Designing a minibinder for cytidylate kinase

Target, cytidylate kinase: MNRIITIGREFGSGGRTIAKMTGEKLGIKVYDNELLIKIAKESGLAQAYVAEKSENLTLSDLIGRSLSGFGTYNQVLVEDNLWKMQSEVILDLAKKETCIIVGRCADYILKDKADCLKIFVYASLEERINRIVSVYGESDVAPEKRLKDKDKRRSLFYNYFTDMKWGDPHNYDICLNSGILGFEKCVDIISSLY

Starting binder: SDEKIKEKLLKLADKQMKELEKVSKKHPEIYEAFKKMYEKAGKMSPEELFAFAIQLMFAIVSLASELGMDFNEKAEDLDLDIAPIWIEYQNQ

Modelled complex:
């Protein structure tokens, strides 16, 4: 079993940035939501490819063919199936390599199943509001509402699949206030515990 | 109710189709395939609409990645847009 770092985070706390900085410092790969979704998609698409007995198709071709033949591929794509696919991806990554996994309930999925350092990153509301405007720009929705809505959706997702409270200190080995510590100090702390 | 769940999923599908259009300009065949399915969405069951939403998410994320976009927060948003509707559906 490889050593895994899991990083949960409040929106706007810089948790993903801290994860990437830590990954660079330690020379290990970082898996975020975008990458995990892509891996899950490719896993499901590979199953559809075998079932369809199709030849060397591009990802774009397989997406298009799945939609034209709506049924086989889409019948395995329900939210509970997506959760199972992503859980299997995270478990497989933990078997194959030392890495950092951002979000997606990885702290829960790997609990008692890997040598895992479980981190949660947070910051004050004011600092998180300033960061999301600076990093992601303005939108039609007020920054505070964007921030609170995303954290609420993360919390709902986490609670539904784990029966635990998202961000509860009892779920993690350490919780880091990035607004007080700064990103470099957070990276140093995580690296020292690695 | 199933009707309220479908209404939420149809509203989500409309949002997702707009996102797909933004990232699919180099692949008009993909956009057109989803558009044909979207035109039939009113006749889909809730389960079919959930599958459609997940397929749209996969397509949008894959196409955004092909364009070299940093899409991580929007990719999470696409997933988190689906999950609360699914949880409501399971609890009715």
């Amino acid at each position: 079993m490889n050593r895994i770092i899991t990083i949960g985070r409040e929106f706007g706390s810089g948790g993903r940035t801290i994860a990437k900085m830590t990954g660079e410092k330690l020379g290990i790969k970082v898996y975020d939501n975008e990458l995990l979704i892509k891996i899950a998609k490719e896993s499901g698409l590979a199953q559809a490819y075998v079932a369809e007995k199709s030849e060397n198709l591009t990802l774009s071709d397989l997406i298009g063919r799945s939609l034209s033949g709506f049924g086989t591929y889409n019948q395995v794509l329900v939210e509970d199936n997506l959760w199972k696919m992503q859980s299997e991806v995270i478990l497989d990554l933990a078997k194959k390599e030392t890495c950092i996994i951002v979000g997606r309930c990885a702290d829960y999925i790997l609990k008692d199943k890997a040598d895992c350092l479980k981190i949660f990153v947070y910051a004050s509301l004011e600092e998180r509001i300033n960061r999301i405007v600076s990093v992601y720009g303005e939108s039609d929705v007020a920054p505070e509402k964007r921030l609170k809505d995303k954290d609420k959706r993360r919390s709902l997702f986490y609670n539904y699949f784990t029966d635990m409270k998202w961000g509860d200190p009892h779920n993690y080995d350490i919780c880091l206030n990035s607004g007080i510590l700064g990103f470099e100090k957070c990276v140093d702390i995580i690296s020292s515990l690695y | 109710s199933d009707e309220k769940i479908k209404e939420k999923l149809l509203k989500l599908a409309d949002k997702q189709m707009k996102e797909l259009e933004k990232v699919s300009k180099k692949h008009p065949e993909i956009y057109e395939a989803f558009k044909k399915m979207y035109e039939k969405a009113g006749k889909m069951s809730p389960e079919e609409l959930f599958a459609f939403a997940i397929q749209l998410m996969f397509a949008i994320v894959s196409l955004a990645s092909e364009l070299g976009m940093d899409f991580n927060e929007k990719a999470e948003d696409l997933d988190l847009d689906i999950a609360p509707i699914w949880i409501e559906y399971q609890n009715q």

The target site combines a basic patch (R9, R16, R104, K150, R153, R154) with hydrophobic surfaces around I37, L67, L77 and F157. The binder meets it mainly through helices 3 and 4. All structures and binding outcomes here are computed, not measured. Each trial makes substitutions in the best binder so far, called the reference.

1. Problem: What does D14E/S62E/E73D/W86F do? Binder E73 forms salt bridges with target K150 and R154, W86 hydrogen-bonds to target D80, S62 grazes target K41, and D14 has no steady partner. Solution: Computed binding goes down. D73 hydrogen-bonds to target Y136 but loses both bridges, and F86 loses contact. Either loss may contribute.

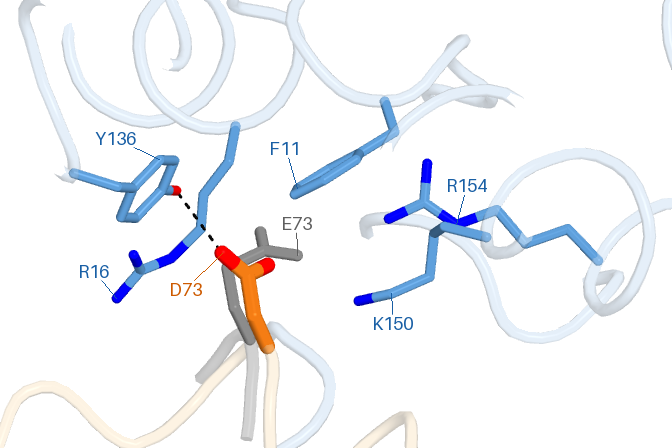
Binder E73D, with the old side chain gray, the new one orange, and target F11, R16, Y136, K150 and R154 blue. The close-ups each come from a single predicted structure, whose polar contacts are dashed; the discussion ignores those that don't recur across predictions.

2. Problem: How does S65K/E73Y fare, when binder S65 hydrogen-bonds to target K38 and E73 pairs with the basic patch? Solution: It scores far below the reference, with no reliable binding pose. Removing an acid from that patch and putting lysine beside lysine are both plausible causes.

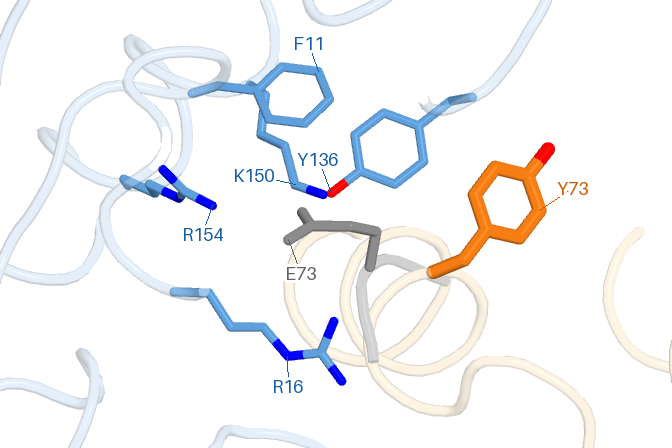
E73Y, overlaid on the earlier design's pose, near target F11, Y136, K150 and R154.

3. Problem: What follows from S62D/N72D? Binder S62 grazes target K41, while N72 rests against target R16 and D32 and hydrogen-bonds to the backbone of N33 and E34. Solution: The pair is predicted to improve binding and is carried forward. D62 forms a salt bridge with target K41. D72 forms another with target R16 and keeps the backbone bonds. Together, these attractions probably outweigh repulsion from target D32.

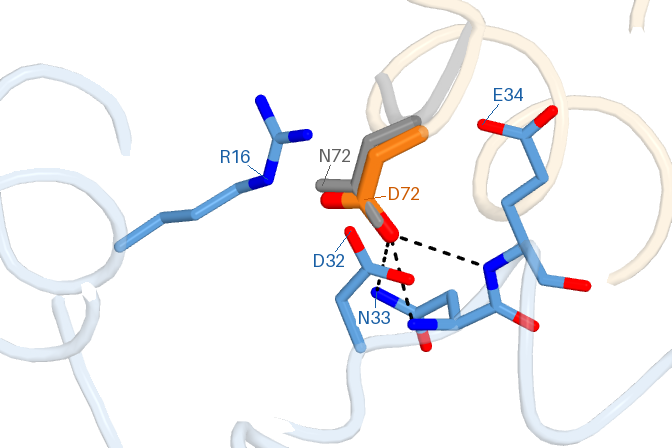
N72D beside target R16, D32, N33 and E34.

4. Problem: What about P46I/E47N/F52L/D62S? Binder D62 pairs with target K41, F52 lies against target F70, E47 brushes target V78, and P46 has no steady contact. Solution: The variant underperforms in silico. L52 still touches target F70, but S62 gives up the salt bridge, a likely cost. Backbone bonds to target E34 also disappear.

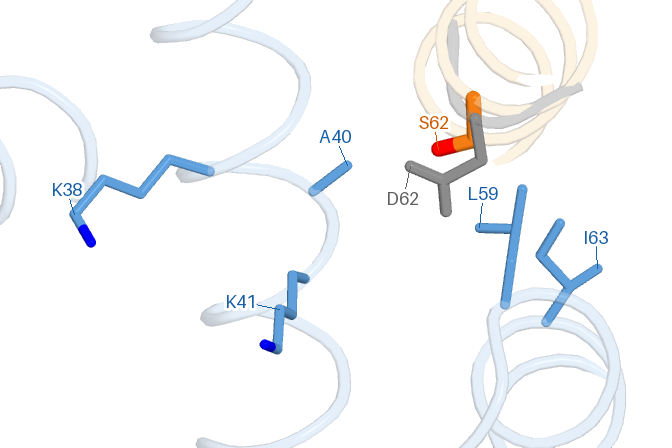
D62S near target A40, K41 and L59.

5. Problem: Binder E73 pairs with target K150 and R154, and D81 with target R153. What does E73M/D81I do? Solution: Computed binding drops steeply, and the binder cannot be placed with confidence. Hydrophobic side chains presumably cannot replace the attraction between these acids and the basic patch.

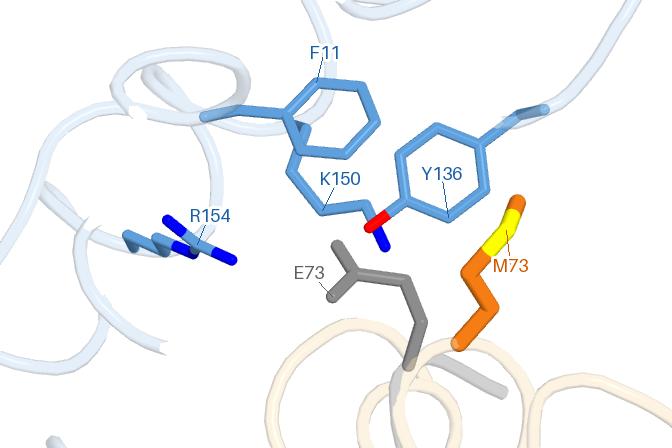
E73M among target F11, Y136, K150 and R154.

6. Problem: How does L63M/E76Q/D81E/I87E compare? Binder E76 pairs with target R9, K150 and R154, and D81 with target R153. Binder L63 touches target L59, and I87 touches target L156 and Y160. Solution: It is far less likely to bind, by the model, and its pose is uncertain. Neutralizing E76 is a reasonable suspect, though its effect is not isolated.

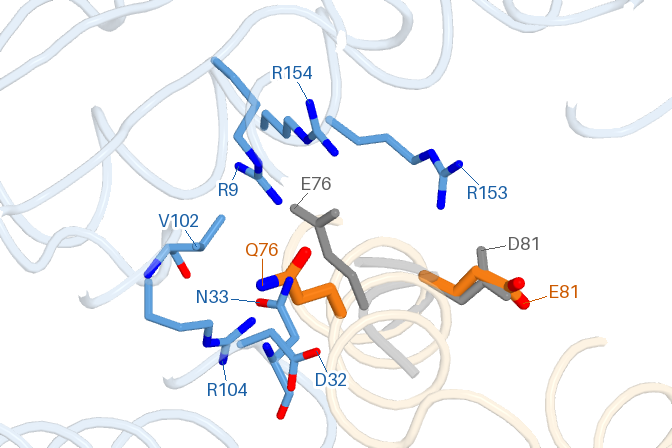
E76Q/D81E, overlaid on the earlier design's pose, near target R9, R104, R153 and R154.

7. Problem: What happens with D72E/E73L? Binder D72 holds target R16 and the N33 and E34 backbone, while E73 bridges to target K150 and R154. Solution: It is predicted to impair binding greatly, leaving no dependable pose. Leucine removes a charge, and the longer glutamate may fit the backbone bonds poorly.

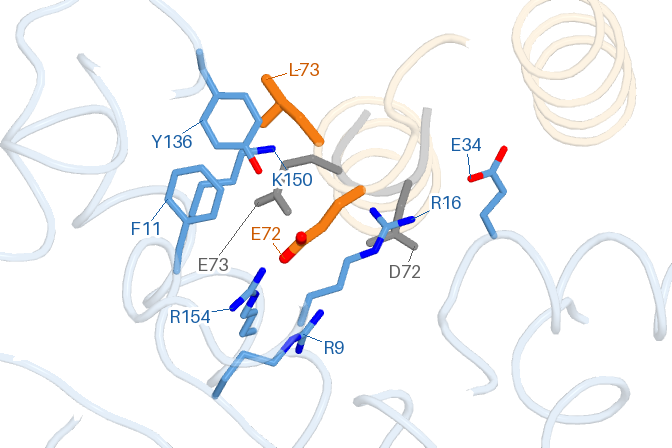
D72E/E73L near target R16, E34, K150 and R154.

8. Problem: Where does D81E/W86K/I87L land? Binder D81 pairs with target R153, W86 hydrogen-bonds to target D80 and Y160, and I87 touches target L156 and Y160. Solution: It scores below the reference. K86 gains a salt bridge to target D80, but E81 loses its partner and L87 keeps only target Y160. The losses seem to outweigh the gain.

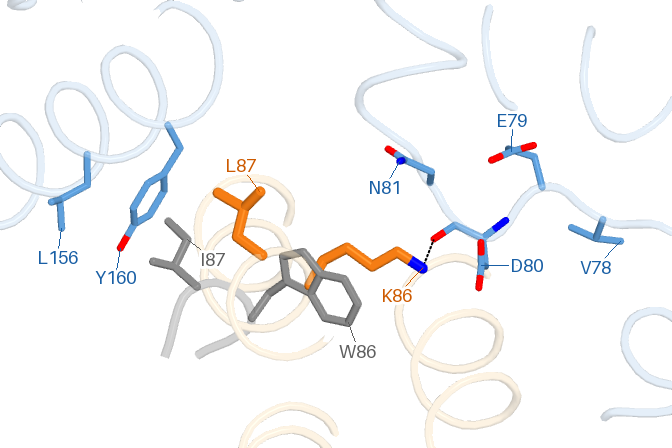
W86K/I87L beside target D80, L156 and Y160.

9. Problem: What does M69L/P84E/W86L bring? Binder M69 grazes target E34, P84 touches target L156, and W86 lies against target V78, E79, D80 and Y160. Solution: Computed binding goes up, making this the reference. E84 bridges to target R153 and binder D79 gains a hydrogen bond to target Q86, either of which may help. L69 and L86 make little contact, so the tryptophan appears dispensable.

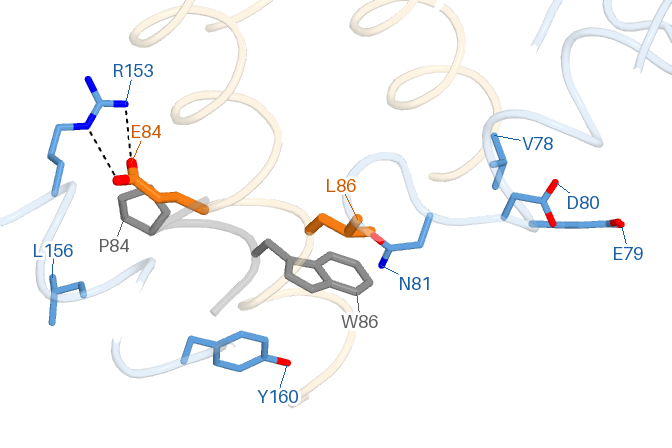
P84E/W86L near target D80, N81, R153 and L156.

10. Problem: How does I30F/Q55F/D62E/L80D fare? Binder I30 grazes target L59, Q55 hydrogen-bonds to target S66, D62 pairs with target K41, and L80 rests on target R153 and F157. Solution: It underperforms badly in silico. E62 keeps its bridge, and binder D80 finds target R104 but gives up leucine's packing. That loss, or the hydrogen bond missing from F55, may explain the drop.

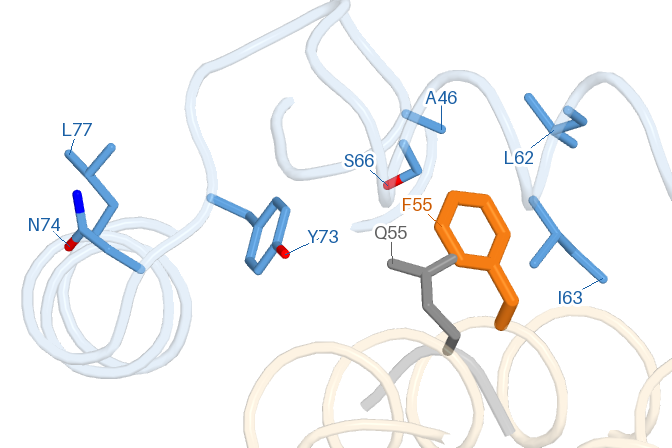
Q55F near target I63, S66 and Y73.

11. Problem: What about E47P/E73D/E84M? Binder E47 brushes target V78, E73 pairs with target K150 and R154, and E84 with target R153. Solution: Computed binding is about unchanged, and the reference stays. D73 keeps only the K150 bridge, while M84 trades its bridge for packing against target R153, L156 and F157. Gains and losses may cancel.

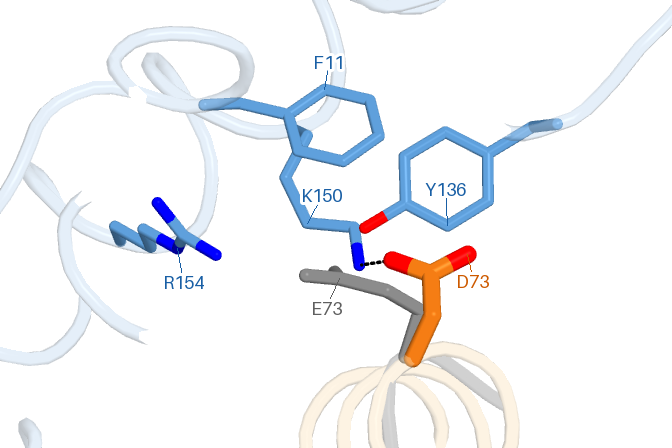
E73D among target F11, Y136, K150 and R154.

12. Problem: What does E48G/F58H/E76P/L86F do? Binder E48 touches target F70, F58 sits against target I37, K41 and L77, E76 bridges to the basic patch, and L86 grazes target N81. Solution: It scores far below the reference, without a trustworthy pose. Proline removes the charge and may distort helix 4, though the other substitutions could contribute.

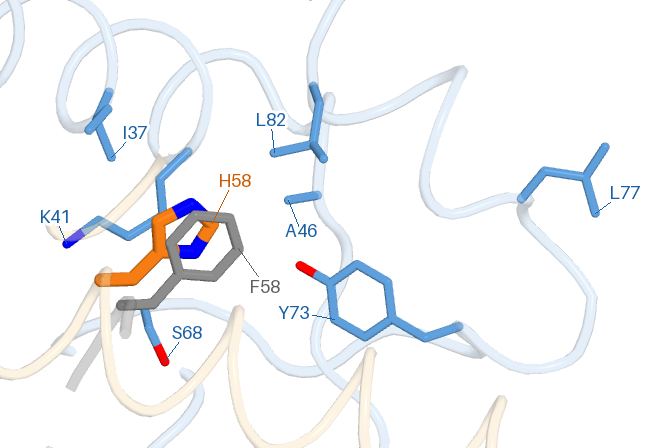
F58H near target I37, K41, L77 and L82.

13. Problem: How does F58H/A75I/L80F/A83G compare? Binder F58 contacts target I37, K41 and L77, and A75 contacts target E34. Binder L80 and A83 meet target F157, with L80 also on R153. Solution: It is less likely to bind, by the model. I75 and F80 keep their partners, but H58 retains only target K41 and G83 loses contact. Reduced hydrophobic packing is a likely cause.

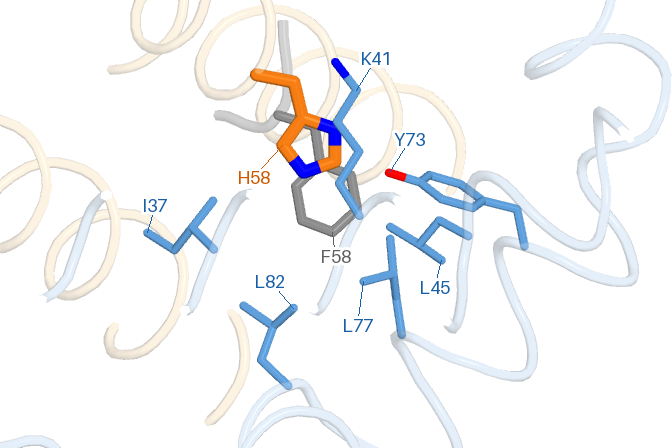
F58H beside target I37, K41, Y73 and L77.

14. Problem: Binder E48, D62 and A75 meet target F70, K41 and E34, respectively. What follows from E48F/D62Q/A75Y? Solution: The set is predicted to impair binding. Both aromatic rings keep the old partners, while neutral Q62 loses the salt bridge, again suggesting that this charge matters.

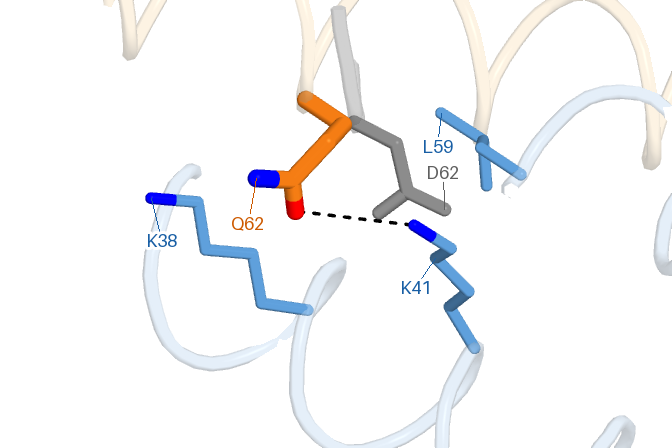
D62Q near target K38, K41 and L59.

15. Problem: What happens with E48L/F58D/D62S? Binder E48 touches target F70, F58 covers target I37, K41 and L77, and D62 pairs with target K41. Solution: Computed binding falls sharply and the pose shifts. L48 and S62 lose contact, and D58 touches only target K41. An acid probably suits this largely hydrophobic spot poorly, compounding the lost bridge.

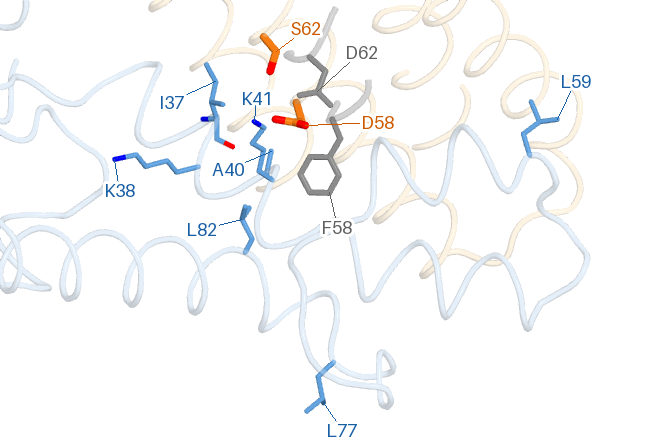
F58D/D62S near target I37, K41, L59 and L77.

16. Problem: How does M37Q/E47P/E84M/L86F fare? Binder M37 rests on target L67, E84 pairs with target R153, and E47 and L86 graze target V78 and N81, respectively. Solution: It outperforms the reference in silico and replaces it. Q37 adds a hydrogen bond to the backbone of target L67, and M84 lies across target R153, L156 and F157. P47 and F86 make little or no contact. Either Q37 or M84 may be responsible, as neither is tested alone.

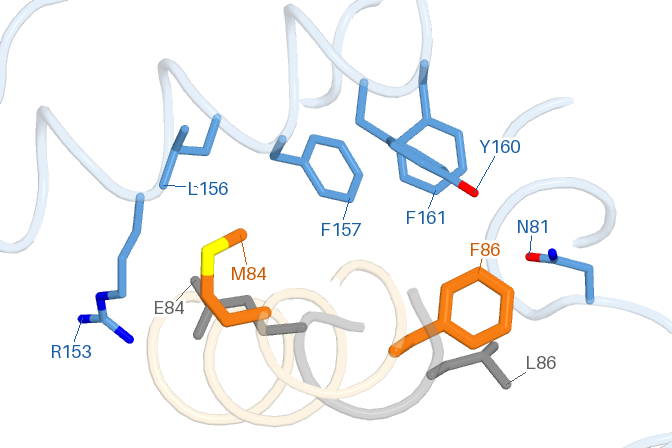
E84M/L86F beside target R153, L156, F157, Y160 and F161.

The best design combines trials 3, 9 and 16, giving M37Q/E47P/S62D/M69L/N72D/P84M/W86F. Its predicted binding is far better than that of the start, and its interface is confidently modelled.

Final binder: SDEKIKEKLLKLADKQMKELEKVSKKHPEIYEAFKKQYEKAGKMSPPELFAFAIQLMFAIVDLASELGLDFDEKAEDLDLDIAMIFIEYQNQ

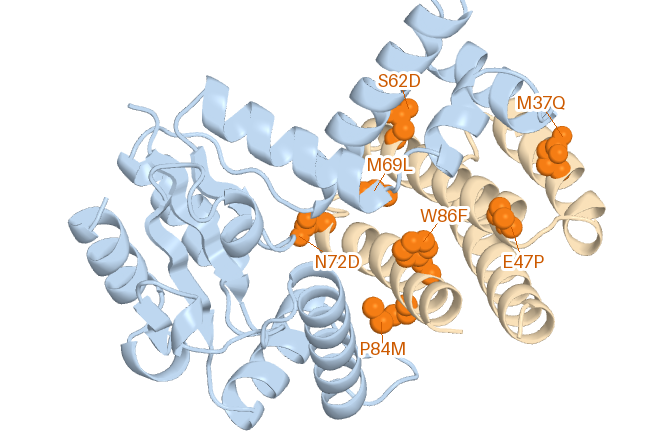
The whole final complex, with the target pale blue, the binder pale orange, and side chains that differ from the start as orange spheres.

The predictions favor an acidic helix 4 facing the target's basic patch. Binder D72 pairs with target R16, while binder E73, E76, D77, D79 and D81 engage target R9, R104, K150, R153 and R154. On helix 3, they favor aspartate at position 62, opposite target K41.

Hydrophobic packing flanks these charges. Binder I54, M57, F58 and V61 cover the surface around target I37, L77 and L82, and binder L80, A83, M84 and I87 cover target L156, F157 and Y160. Binder F34 and Q37 meet target L67, with glutamine adding a hydrogen bond.

The predictions argue against uncharged residues at binder positions 62, 73 and 76, polar replacements for F58, and an acid in place of L80. Even conservative swaps deserve care, since E73D and D81E can cost salt bridges. Because the substitutions come in groups, each preference remains an inference.